The target was integration host factor from Gammaproteobacteria.

Target sequence: MRKPELAGAISKSLDMNLGDGQEILSIILEEITLAISRKEEVTLPGFGTFVPRFRKERQGKNPRDGSVITIAAHHAVIFRPHKKLKEIF

Starting antibody Fv, with heavy (HC) and light (LC) chains each numbered sequentially: VH: EVQLQESGPSLVKPSQTLSLTCSVTGDSVTSDYWSWIRKFPGNKLEYMGYITRRAKTEYHPSLKSRISITRDTSKNQYYLQLNSVTTEDTATYYCARIDGDYWGQGTSVTVSS VL: DIVLTQSPATLSVTPGDSVSLSCRASQSVRDFLHWYQQKSHESPRLLIKYASQLESGIPSRFSGSGSGTDFTLSINSVETEDFGMYFCQQLLKFPYTFGGGTKLEIK

Predicted complex (target, then binder):
């Protein structure tokens, strides 16, 4: 399922014009993105939490020869599913 | 498997009402949006309108004064009614699920005296 | 109403040729554009949904691209069964209009 199909499903659930759910879905995704860009978590009870992460530069060891290597600092976004979502199986 | 089948008259006189039925199997008429589309001589397709999950309707502006789309959930059918037809309404009429993935076979309707 | 302009109106090709069909919308329809094939005496057959998604059961020689106002249906190595009419439809804003069609015919 891709973004336009999900938007269509939103429209059908609300008895809207088939394309109207696109604006709704885009606003939701934009607000989530903006919150993450401010280093804020986005928690959706019963679904999951989007967690911004920043991982500092650190030193590690090359597993081949034991030499010291630098692991660069980087940004990540993690999604943590809640119990209800994990248990749909 | 979803299947749609149009039924109704193949000949209608000018000024009369065209009434068509779409019979739906493999899906519920209340589970999706269902449309009527027609193809004129010369391969022009016109989207006539649709009925929603909760029976709200949307009609092409040029048809709004004379079109009606309704349904019967117990028969799993939906209907087209087009009032005051003229020879310009001569077309092949299709019922289809709104996403365009399932169509009926089409029914040819001629409006002639 | 959103007008969809398809070009060319007729495209004459030899089997094995690769072709592209154009659909241009009078305003943005984002990704809400479908492509259909219609052969004589048949119902339209959905080929591509949402500009670029190949419908289940459609041969991979068909592909779609574009967004907004300019869309292309491509057929890689046309087969004899591909001759017929091709229509685009927008589904963003009611009425969900169709293009005027492109006839793909044997040269």
């Amino acid at each position: 399922m891709r973004k336009p199909e999900l938007a269509g499903a939103i429209s059908k659930s609300l008895d809207m014009n088939l394309g109207d759910g696109q604006e709704i879905l885009s606003i939701i995704l934009e607000e989530i993105t903006l919150a993450i860009s401010r280093k804020e978590e986005v928690t959706l009870p019963g679904f999951g939490t989007f967690v911004p992460r920043f991982r500092k530069e650190r030193q590690g060891k090359n597993p081949r020869d034991g030499s010291v290597i630098t692991i660069a600092a980087h940004h990540a976004v993690i999604f943590r599913p809640h119990k209800k979502l994990k248990e749909i199986f | 498997e979803v299947q749609l089948q149009e039924s109704g008259p193949s000949l209608v006189k000018p000024s009369q009402t065209l009434s068509l039925t779409c019979s739906v199997t493999g899906d519920s008429v209340t589970s999706d949006y269902w449309s009527w589309i027609r193809k004129f001589p010369g391969n022009k397709l016109e989207y006539m309108g649709y009925i929603t999950r909760r029976a709200k309707t949307e009609y092409h502006p040029s048809l709004k004064s004379r079109i009606s789309i309704t349904r019967d959930t117990s028969k799993n059918q939906y209907y087209l009614q087009l009032n005051s037809v003229t020879t310009e309404d001569t077309a092949t009429y299709y019922c289809a699920r709104i996403d365009g993935d399932y169509w009926g076979q089409g029914t040819s309707v001629t409006v002639s005296s | 109403d959103i007008v969809l302009t398809q070009s060319p109106a007729t495209l004459s090709v030899t089997p094995g040729d690769s072709v592209s069909l154009s659909c241009r919308a009078s305003q943005s329809v984002r990704d809400f554009l479908h492509w259909y094939q219609q052969k004589s005496h048949e119902s339209p057959r959905l080929l591509i949904k949402y500009a670029s998604q190949l419908e289940s059961g459609i041969p991979s020689r068909f592909s779609g691209s574009g967004s907004g106002t300019d869309f292309t249906l491509s057929i890689n190595s046309v087969e004899t069964e591909d001759f017929g009419m091709y229509f685009c439809q927008q589904l963003l804003k009611f009425p969900y209009t169709f293009g005027g069609g492109t006839k793909l015919e044997i040269k």

All structures here were computed, and every verdict on binding rests on scoring those predicted interfaces rather than on measurement.

## Candidate 1

The starting design served as the template for HC Tyr50Arg + Arg53His + Arg54His + LC Leu91Ile. HC Tyr50 had grazed target Met16 and Asn17, HC Arg53 lay against target Lys12, and LC Leu91 against target Leu18. HC Arg54 had formed a salt bridge with target Asp15 and a hydrogen bond to the Ser13 backbone.

The candidate was far inferior by the score, and no reliable pose emerged. Histidine, shorter than arginine and mostly neutral, may have served the acidic Asp15 poorly.

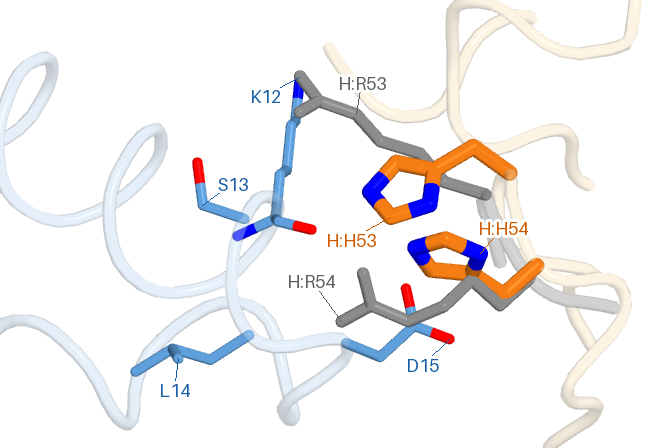
HC Arg54His + Arg53His overlaid on the template's pose near target Lys12 and Asp15, with old side chains gray, new ones orange and target residues blue. The close-ups each come from a single predicted structure, whose polar contacts are dashed; only those that persist from model to model count as bonds in the text.

## Candidate 2

HC Tyr50Asn + Arg54Ile + LC Arg30Thr + Phe32Tyr revisited two HC sites and added two in CDR-L1. LC Arg30 and Phe32 had both rested on target Gln22, with Phe32 also covering Gly19.

The score fell far below the template's, and placement was uncertain. Isoleucine could not pair with the charge of target Asp15, one possible cost among four mutations.

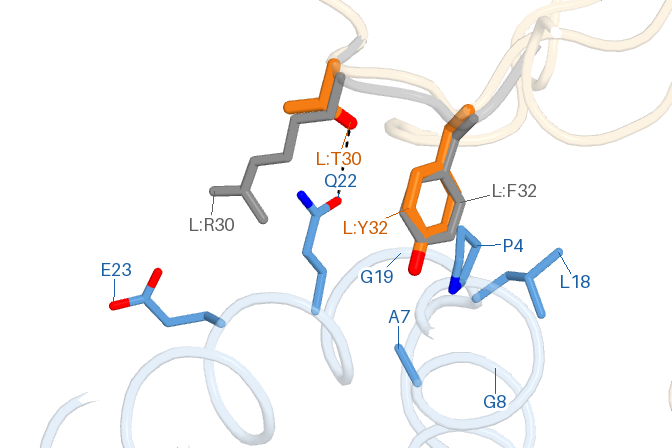
LC Phe32Tyr + Arg30Thr near target Gly19 and Gln22.

## Candidate 3

HC Arg54Tyr + LC Asp31Tyr replaced a partner of target Asp15 and a residue that only brushed target Pro4.

This pair proved far inferior, with no dependable pose. Two bulky rings in place of charged side chains may have suited these loops badly.

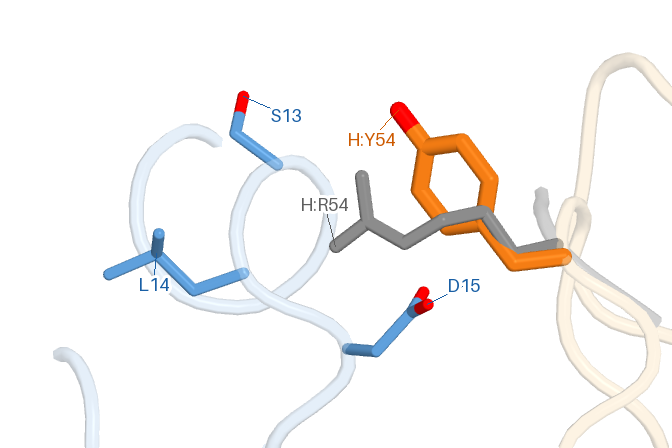
HC Arg54Tyr beside target Ser13, Leu14 and Asp15.

## Candidate 4

Next came HC Asp99Gly + LC Phe32Pro + Phe94Tyr. HC Asp99 had paired with target Lys12, LC Phe32 had covered target Gly19 and Gln22, and LC Phe94 had skimmed target Asn17.

By the score, the result was much inferior, and the complex could not be modelled confidently. Losing a salt bridge and an aromatic face together was a plausible cause.

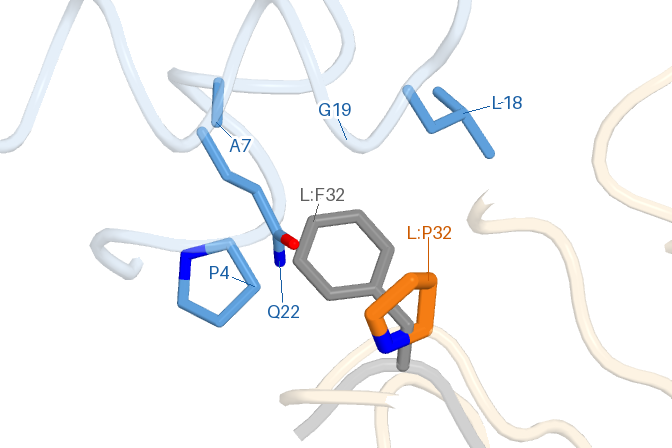
LC Phe32Pro near target Leu18, Gly19 and Gln22.

## Candidate 5

The mutations were HC Tyr33His + Lys56Tyr + Ile98Phe. HC Tyr33 had hydrogen-bonded to the backbone of target Ser11 and Met16 while packing against Lys12, Asp15 and Met16. HC Lys56 had been marginally in contact with target Asp15, and HC Ile98 had leaned on target Leu18.

The combination was far inferior and gave no trustworthy pose. Histidine probably lacked the reach of the tyrosine hydroxyl, and phenylalanine may have crowded Leu18.

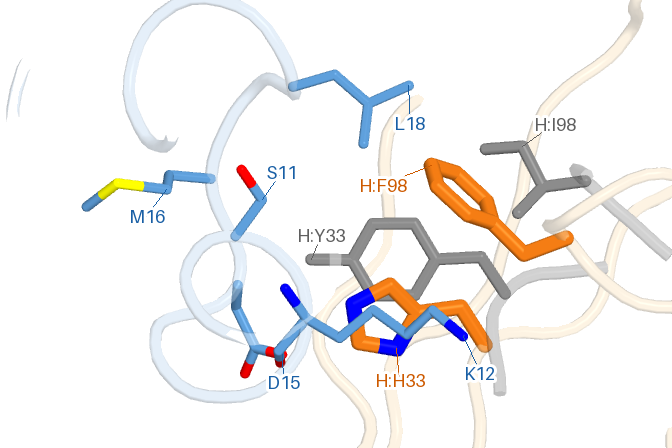
HC Tyr33His + Ile98Phe near target Ser11, Met16 and Leu18.

## Candidate 6

HC Tyr33His returned alongside LC Ser52Asn + Phe94Trp, at positions that had lightly touched target Arg2 and Asn17, respectively.

The candidate was inferior by the score. HC His33 still packed against target Lys12 and Asp15 but lacked both backbone hydrogen bonds, a likely source of the decline. Neither new LC residue made a steady contact. LC Phe32 traded target Gly19 for Leu18, and LC Arg30 left target Gln22.

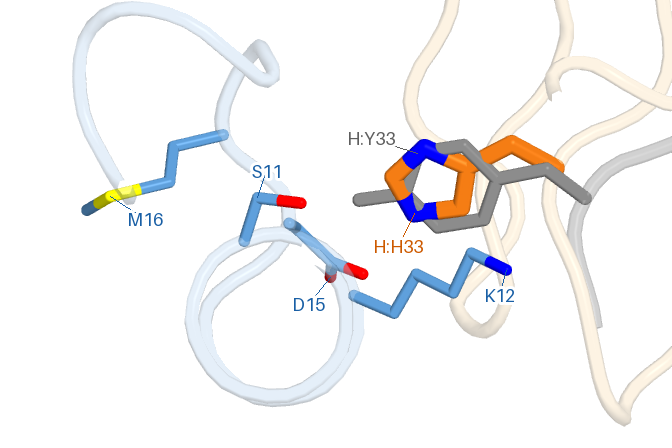
HC Tyr33His among target Ser11, Lys12, Asp15 and Met16.

## Candidate 7

HC Arg53Val + Ile98Leu + LC Asp31Glu + Tyr96Asn altered residues bordering target Lys12, Leu18 and Pro4. LC Tyr96 had also hydrogen-bonded to target Asn17 and the Leu18 backbone.

A far inferior score followed. With no credible pose, the cause remained open, though valine may have been too short to replace HC Arg53 against Lys12.

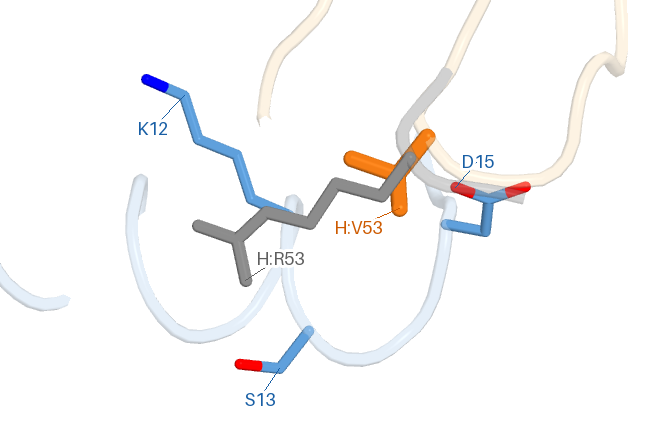
HC Arg53Val near target Lys12, Ser13 and Asp15.

## Candidate 8

HC Tyr33Arg + Ala55Gly + LC Arg30His + Asp31Glu changed the tyrosine bonded to the target backbone, an alanine without steady contact, and the LC neighbors of target Gln22 and Pro4.

This candidate was also far inferior, its binding mode unresolved. Arginine at HC 33 would have removed the ring and brought positive charge near target Lys12, probably an unfavorable exchange.

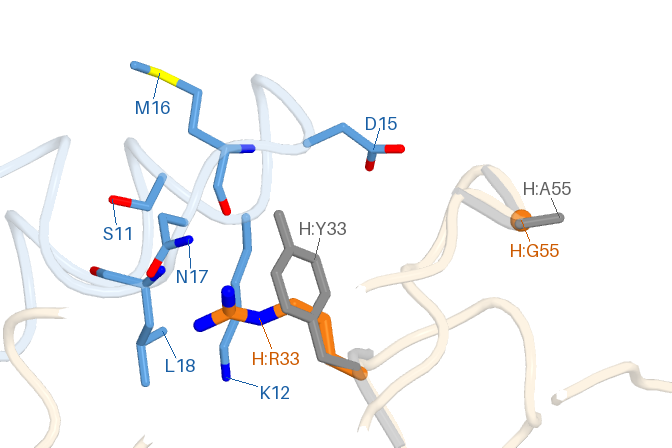
HC Tyr33Arg + Ala55Gly overlaid on the template's pose near target Ser11, Lys12 and Met16.

## Candidate 9

HC Ile98Leu + LC Arg30Pro modified the side chains resting on target Leu18 and Gln22, respectively.

The score marked this pair as inferior. HC Leu98 kept its contact, whereas LC Pro30 made no lasting one. LC Gln53 gained a hydrogen bond to target Glu5, but LC Lys49 lost its salt bridge there, and HC Asp32 stopped packing against target Lys12. These scattered changes suggested a small shift in fit.

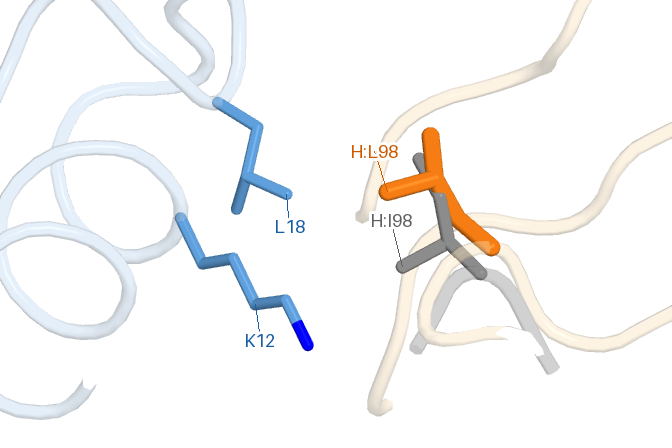
HC Ile98Leu near target Lys12 and Leu18.

## Candidate 10

HC Asp32Glu + Tyr33Ile + Tyr50Asn + Arg54Pro all faced the target stretch from Ser11 to Asn17. HC Asp32 had packed against target Lys12 and formed a salt bridge with it.

The outcome was greatly inferior, with no convincing pose. Isoleucine lacked the tyrosine hydroxyl, and proline lacked a backbone NH, so hydrogen bonding to this stretch probably suffered.

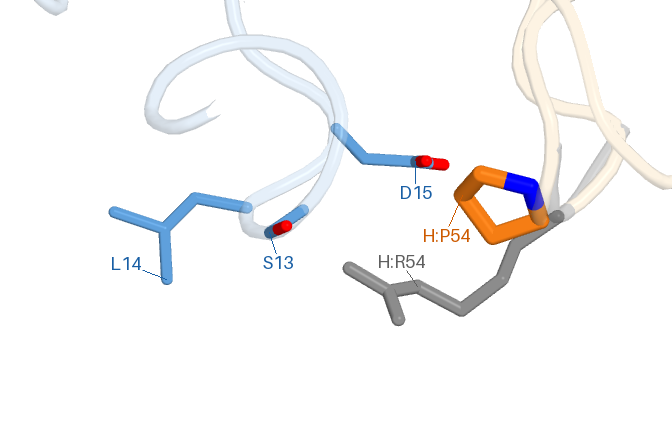
HC Arg54Pro overlaid on the template's pose beside target Ser13, Leu14 and Asp15.

## Candidate 11

In HC Thr52Lys + LC Arg30Leu, the outgoing threonine had hydrogen-bonded to target Asp15, and the arginine had lain against target Gln22.

The score was essentially unchanged, and the template was retained. HC Lys52 stretched along target Asp15, Met16 and Asn17, hydrogen-bonding to the last, while LC Leu30 preserved the Gln22 contact. HC Arg53 and Glu58 gained contacts, but HC Arg54 lost its salt bridge and its bond to target Ser13. Gains and losses apparently cancelled.

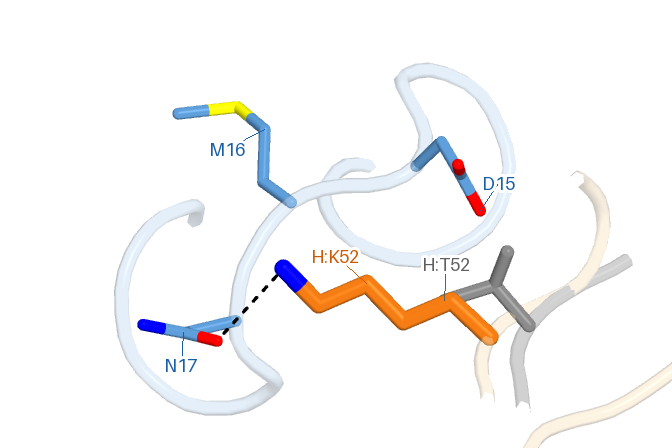
HC Thr52Lys beside target Asp15, Met16 and Asn17.

## Candidate 12

HC Asp32Gln + Arg53Asp + Arg54His + Ile98Tyr replaced two partners of target Lys12, one of Asp15 and one of Leu18.

Far inferior by the score, the candidate had no well-defined pose. It had surrendered two salt-bridging charges and placed an acid near target Asp15, which probably upset the electrostatic match.

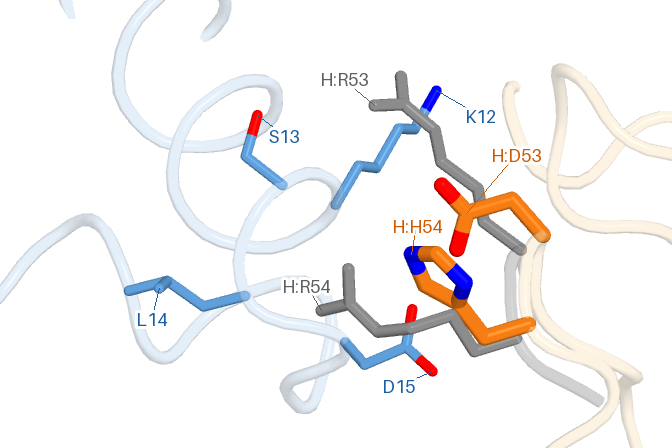
HC Arg54His + Arg53Asp overlaid on the template's pose near target Lys12 and Asp15.

## Candidate 13

HC Arg53Asp + LC Arg30Gln + Tyr96Trp exchanged residues that had contacted target Lys12, Gln22 and the Asn17–Leu18 pair, respectively.

The template remained far superior, and the candidate could not be placed with confidence. Repulsion from target Asp15 or crowding by tryptophan could have contributed.

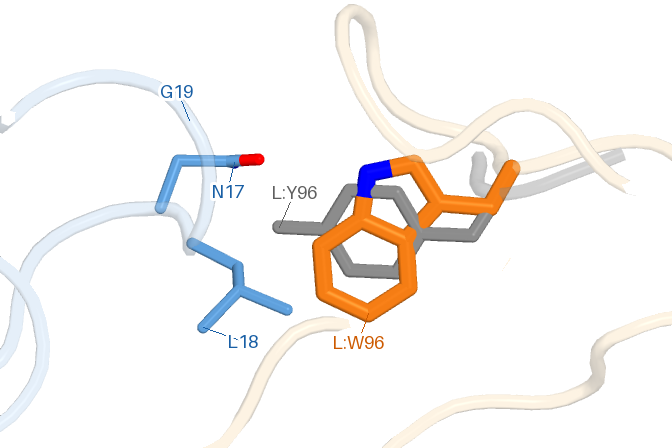
LC Tyr96Trp overlaid on the template's pose beside target Asn17, Leu18 and Gly19.

## Candidate 14

LC Asp31Glu + Phe32Trp + Tyr96Leu altered the faint contact with target Pro4, the ring over Gly19 and Gln22, and the tyrosine bonded to Asn17 and Leu18.

The candidate was superior by the score and became the template. LC Trp32 spread across target Pro4, Ala7, Leu18, Gly19 and Gln22, also hydrogen-bonding to Gln22. LC Glu31 packed against Pro4, while LC Leu96 had no steady contact. The broad indole probably suited a surface left open by small alanine and glycine residues, although its effect was not isolated.

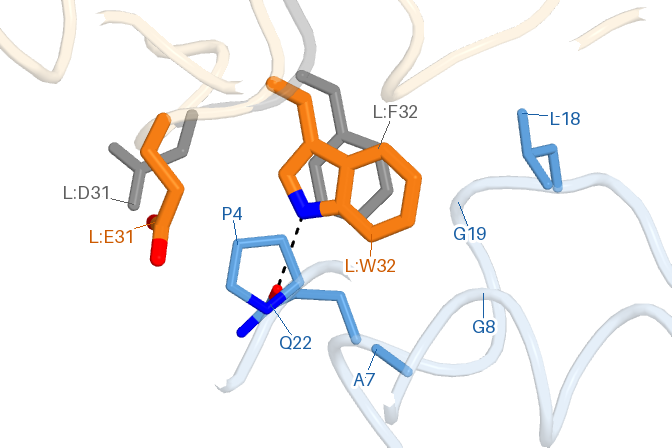
LC Phe32Trp + Asp31Glu near target Pro4, Ala7, Gly19 and Gln22.

## Candidate 15

HC Asp32Glu + Arg54Thr + LC Arg30Trp changed salt-bridge partners of target Lys12 and Asp15. LC Arg30, still against target Gln22, now also lay near the like charge of target Lys3.

This set scored as inferior to the new template. HC Glu32 kept its salt bridge but lost packing, and LC Trp30 rested on Gln22. HC Thr54 hydrogen-bonded to Asp15 without the charge pairing or the Ser13 bond. The HC losses may have outweighed any relief of repulsion.

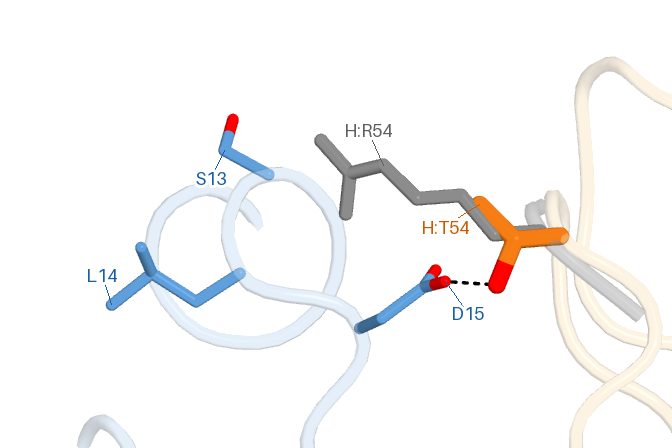
HC Arg54Thr beside target Ser13, Leu14 and Asp15.

## Candidate 16

HC Lys56Arg + LC Gln53Thr acted on separate patches, where the lysine had grazed target Asp15 and the glutamine had packed against target Arg2.

A superior score made this the next template. HC Arg56 formed a salt bridge with target Asp15 and hydrogen bonds to Asn17 and the backbone of Asp15 and Met16. Its guanidinium group, with several donors, seemed well matched to this loop. LC Thr53, Ser52 and the Tyr50 backbone all hydrogen-bonded to target Arg2, and HC Tyr50 settled against target Asn17, so either mutation could have helped.

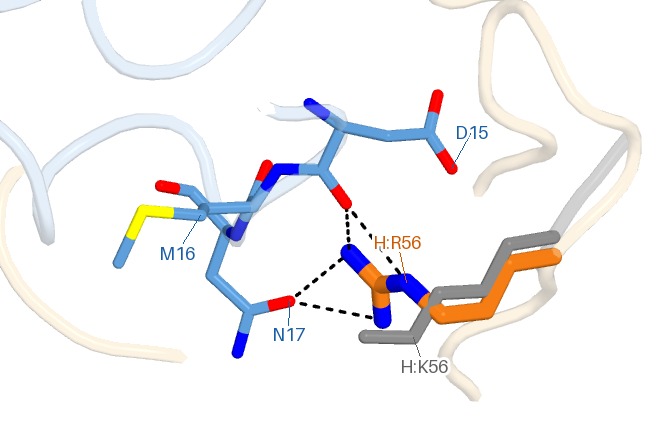
HC Lys56Arg beside target Asp15, Met16 and Asn17.

## Candidate 17

The mutations were HC Ile98Val + LC Arg30Asp + Tyr50Phe + Ser52Asn. HC Ile98 had touched target Leu18, and LC Arg30 had sat by target Gln22 and Lys3. LC Tyr50 had covered target Pro4 and Glu5 and, like LC Ser52, bonded to target Arg2.

The candidate was superior by the score and was carried forward. HC Val98, LC Phe50 and LC Asn52 preserved their predecessors' contacts, while LC Asp30 hydrogen-bonded to Gln22. LC Glu31 gained a salt bridge with Arg2, and HC Tyr50 a hydrogen bond to the Leu18 backbone. A more acidic CDR-L1 plausibly complemented the target's basic N-terminus.

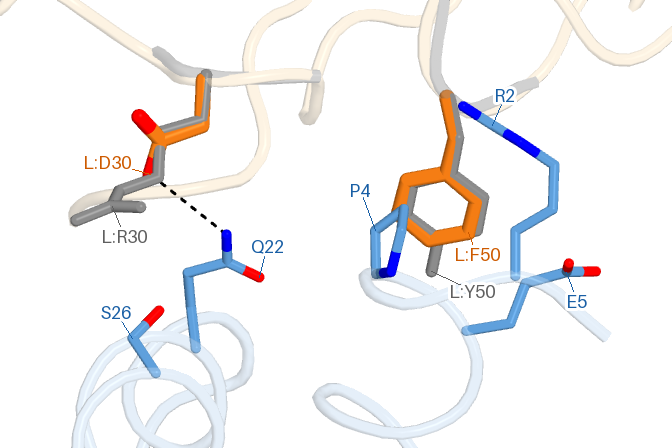
LC Tyr50Phe + Arg30Asp near target Arg2, Pro4, Glu5 and Gln22.

## What the predictions favored

Candidate 17 was the best overall, far superior to the starting design by the score, although its predicted interface was only moderately confident. It carried HC Lys56Arg + Ile98Val and LC Arg30Asp + Asp31Glu + Phe32Trp + Tyr50Phe + Ser52Asn + Gln53Thr + Tyr96Leu.

Final sequence: VH: EVQLQESGPSLVKPSQTLSLTCSVTGDSVTSDYWSWIRKFPGNKLEYMGYITRRARTEYHPSLKSRISITRDTSKNQYYLQLNSVTTEDTATYYCARVDGDYWGQGTSVTVSS VL: DIVLTQSPATLSVTPGDSVSLSCRASQSVDEWLHWYQQKSHESPRLLIKFANTLESGIPSRFSGSGSGTDFTLSINSVETEDFGMYFCQQLLKFPLTFGGGTKLEIK

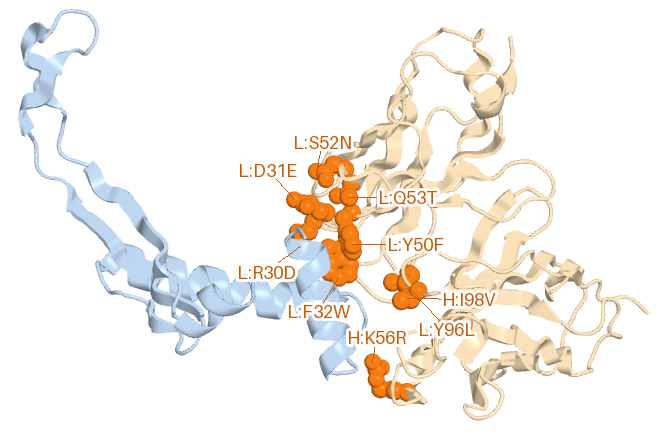
The final complex, with the target pale blue, the binder pale orange and side chains differing from the start as orange spheres.

The predictions favored acids at HC 32 and 99 for target Lys12, and tyrosine at HC 33 to reach the backbone of target Ser11 and Met16. The target loop around Asp15 and Asn17 suited hydrogen-bond donors, notably HC Thr52 and Arg56, with HC Arg53 and Arg54 retained alongside.

Target Leu18 was best served by aliphatic side chains at HC 98 and LC 91, and the surface spanning Pro4, Ala7, Gly19 and Gln22 by tryptophan at LC 32. Near target Arg2 and Lys3, the models preferred acids at LC 30 and 31 and small polar residues at LC 52 and 53, with a ring at LC 50 over Pro4 and Glu5. The hydrogen bonds of LC Tyr96 appeared dispensable, at least alongside LC Trp32.

Every candidate that replaced HC Tyr33, Arg53 or Arg54, put an aromatic residue at HC 98, or introduced proline into a contact loop was inferior. Because those mutations always came with others, they marked changes to avoid provisionally, with their individual costs unresolved.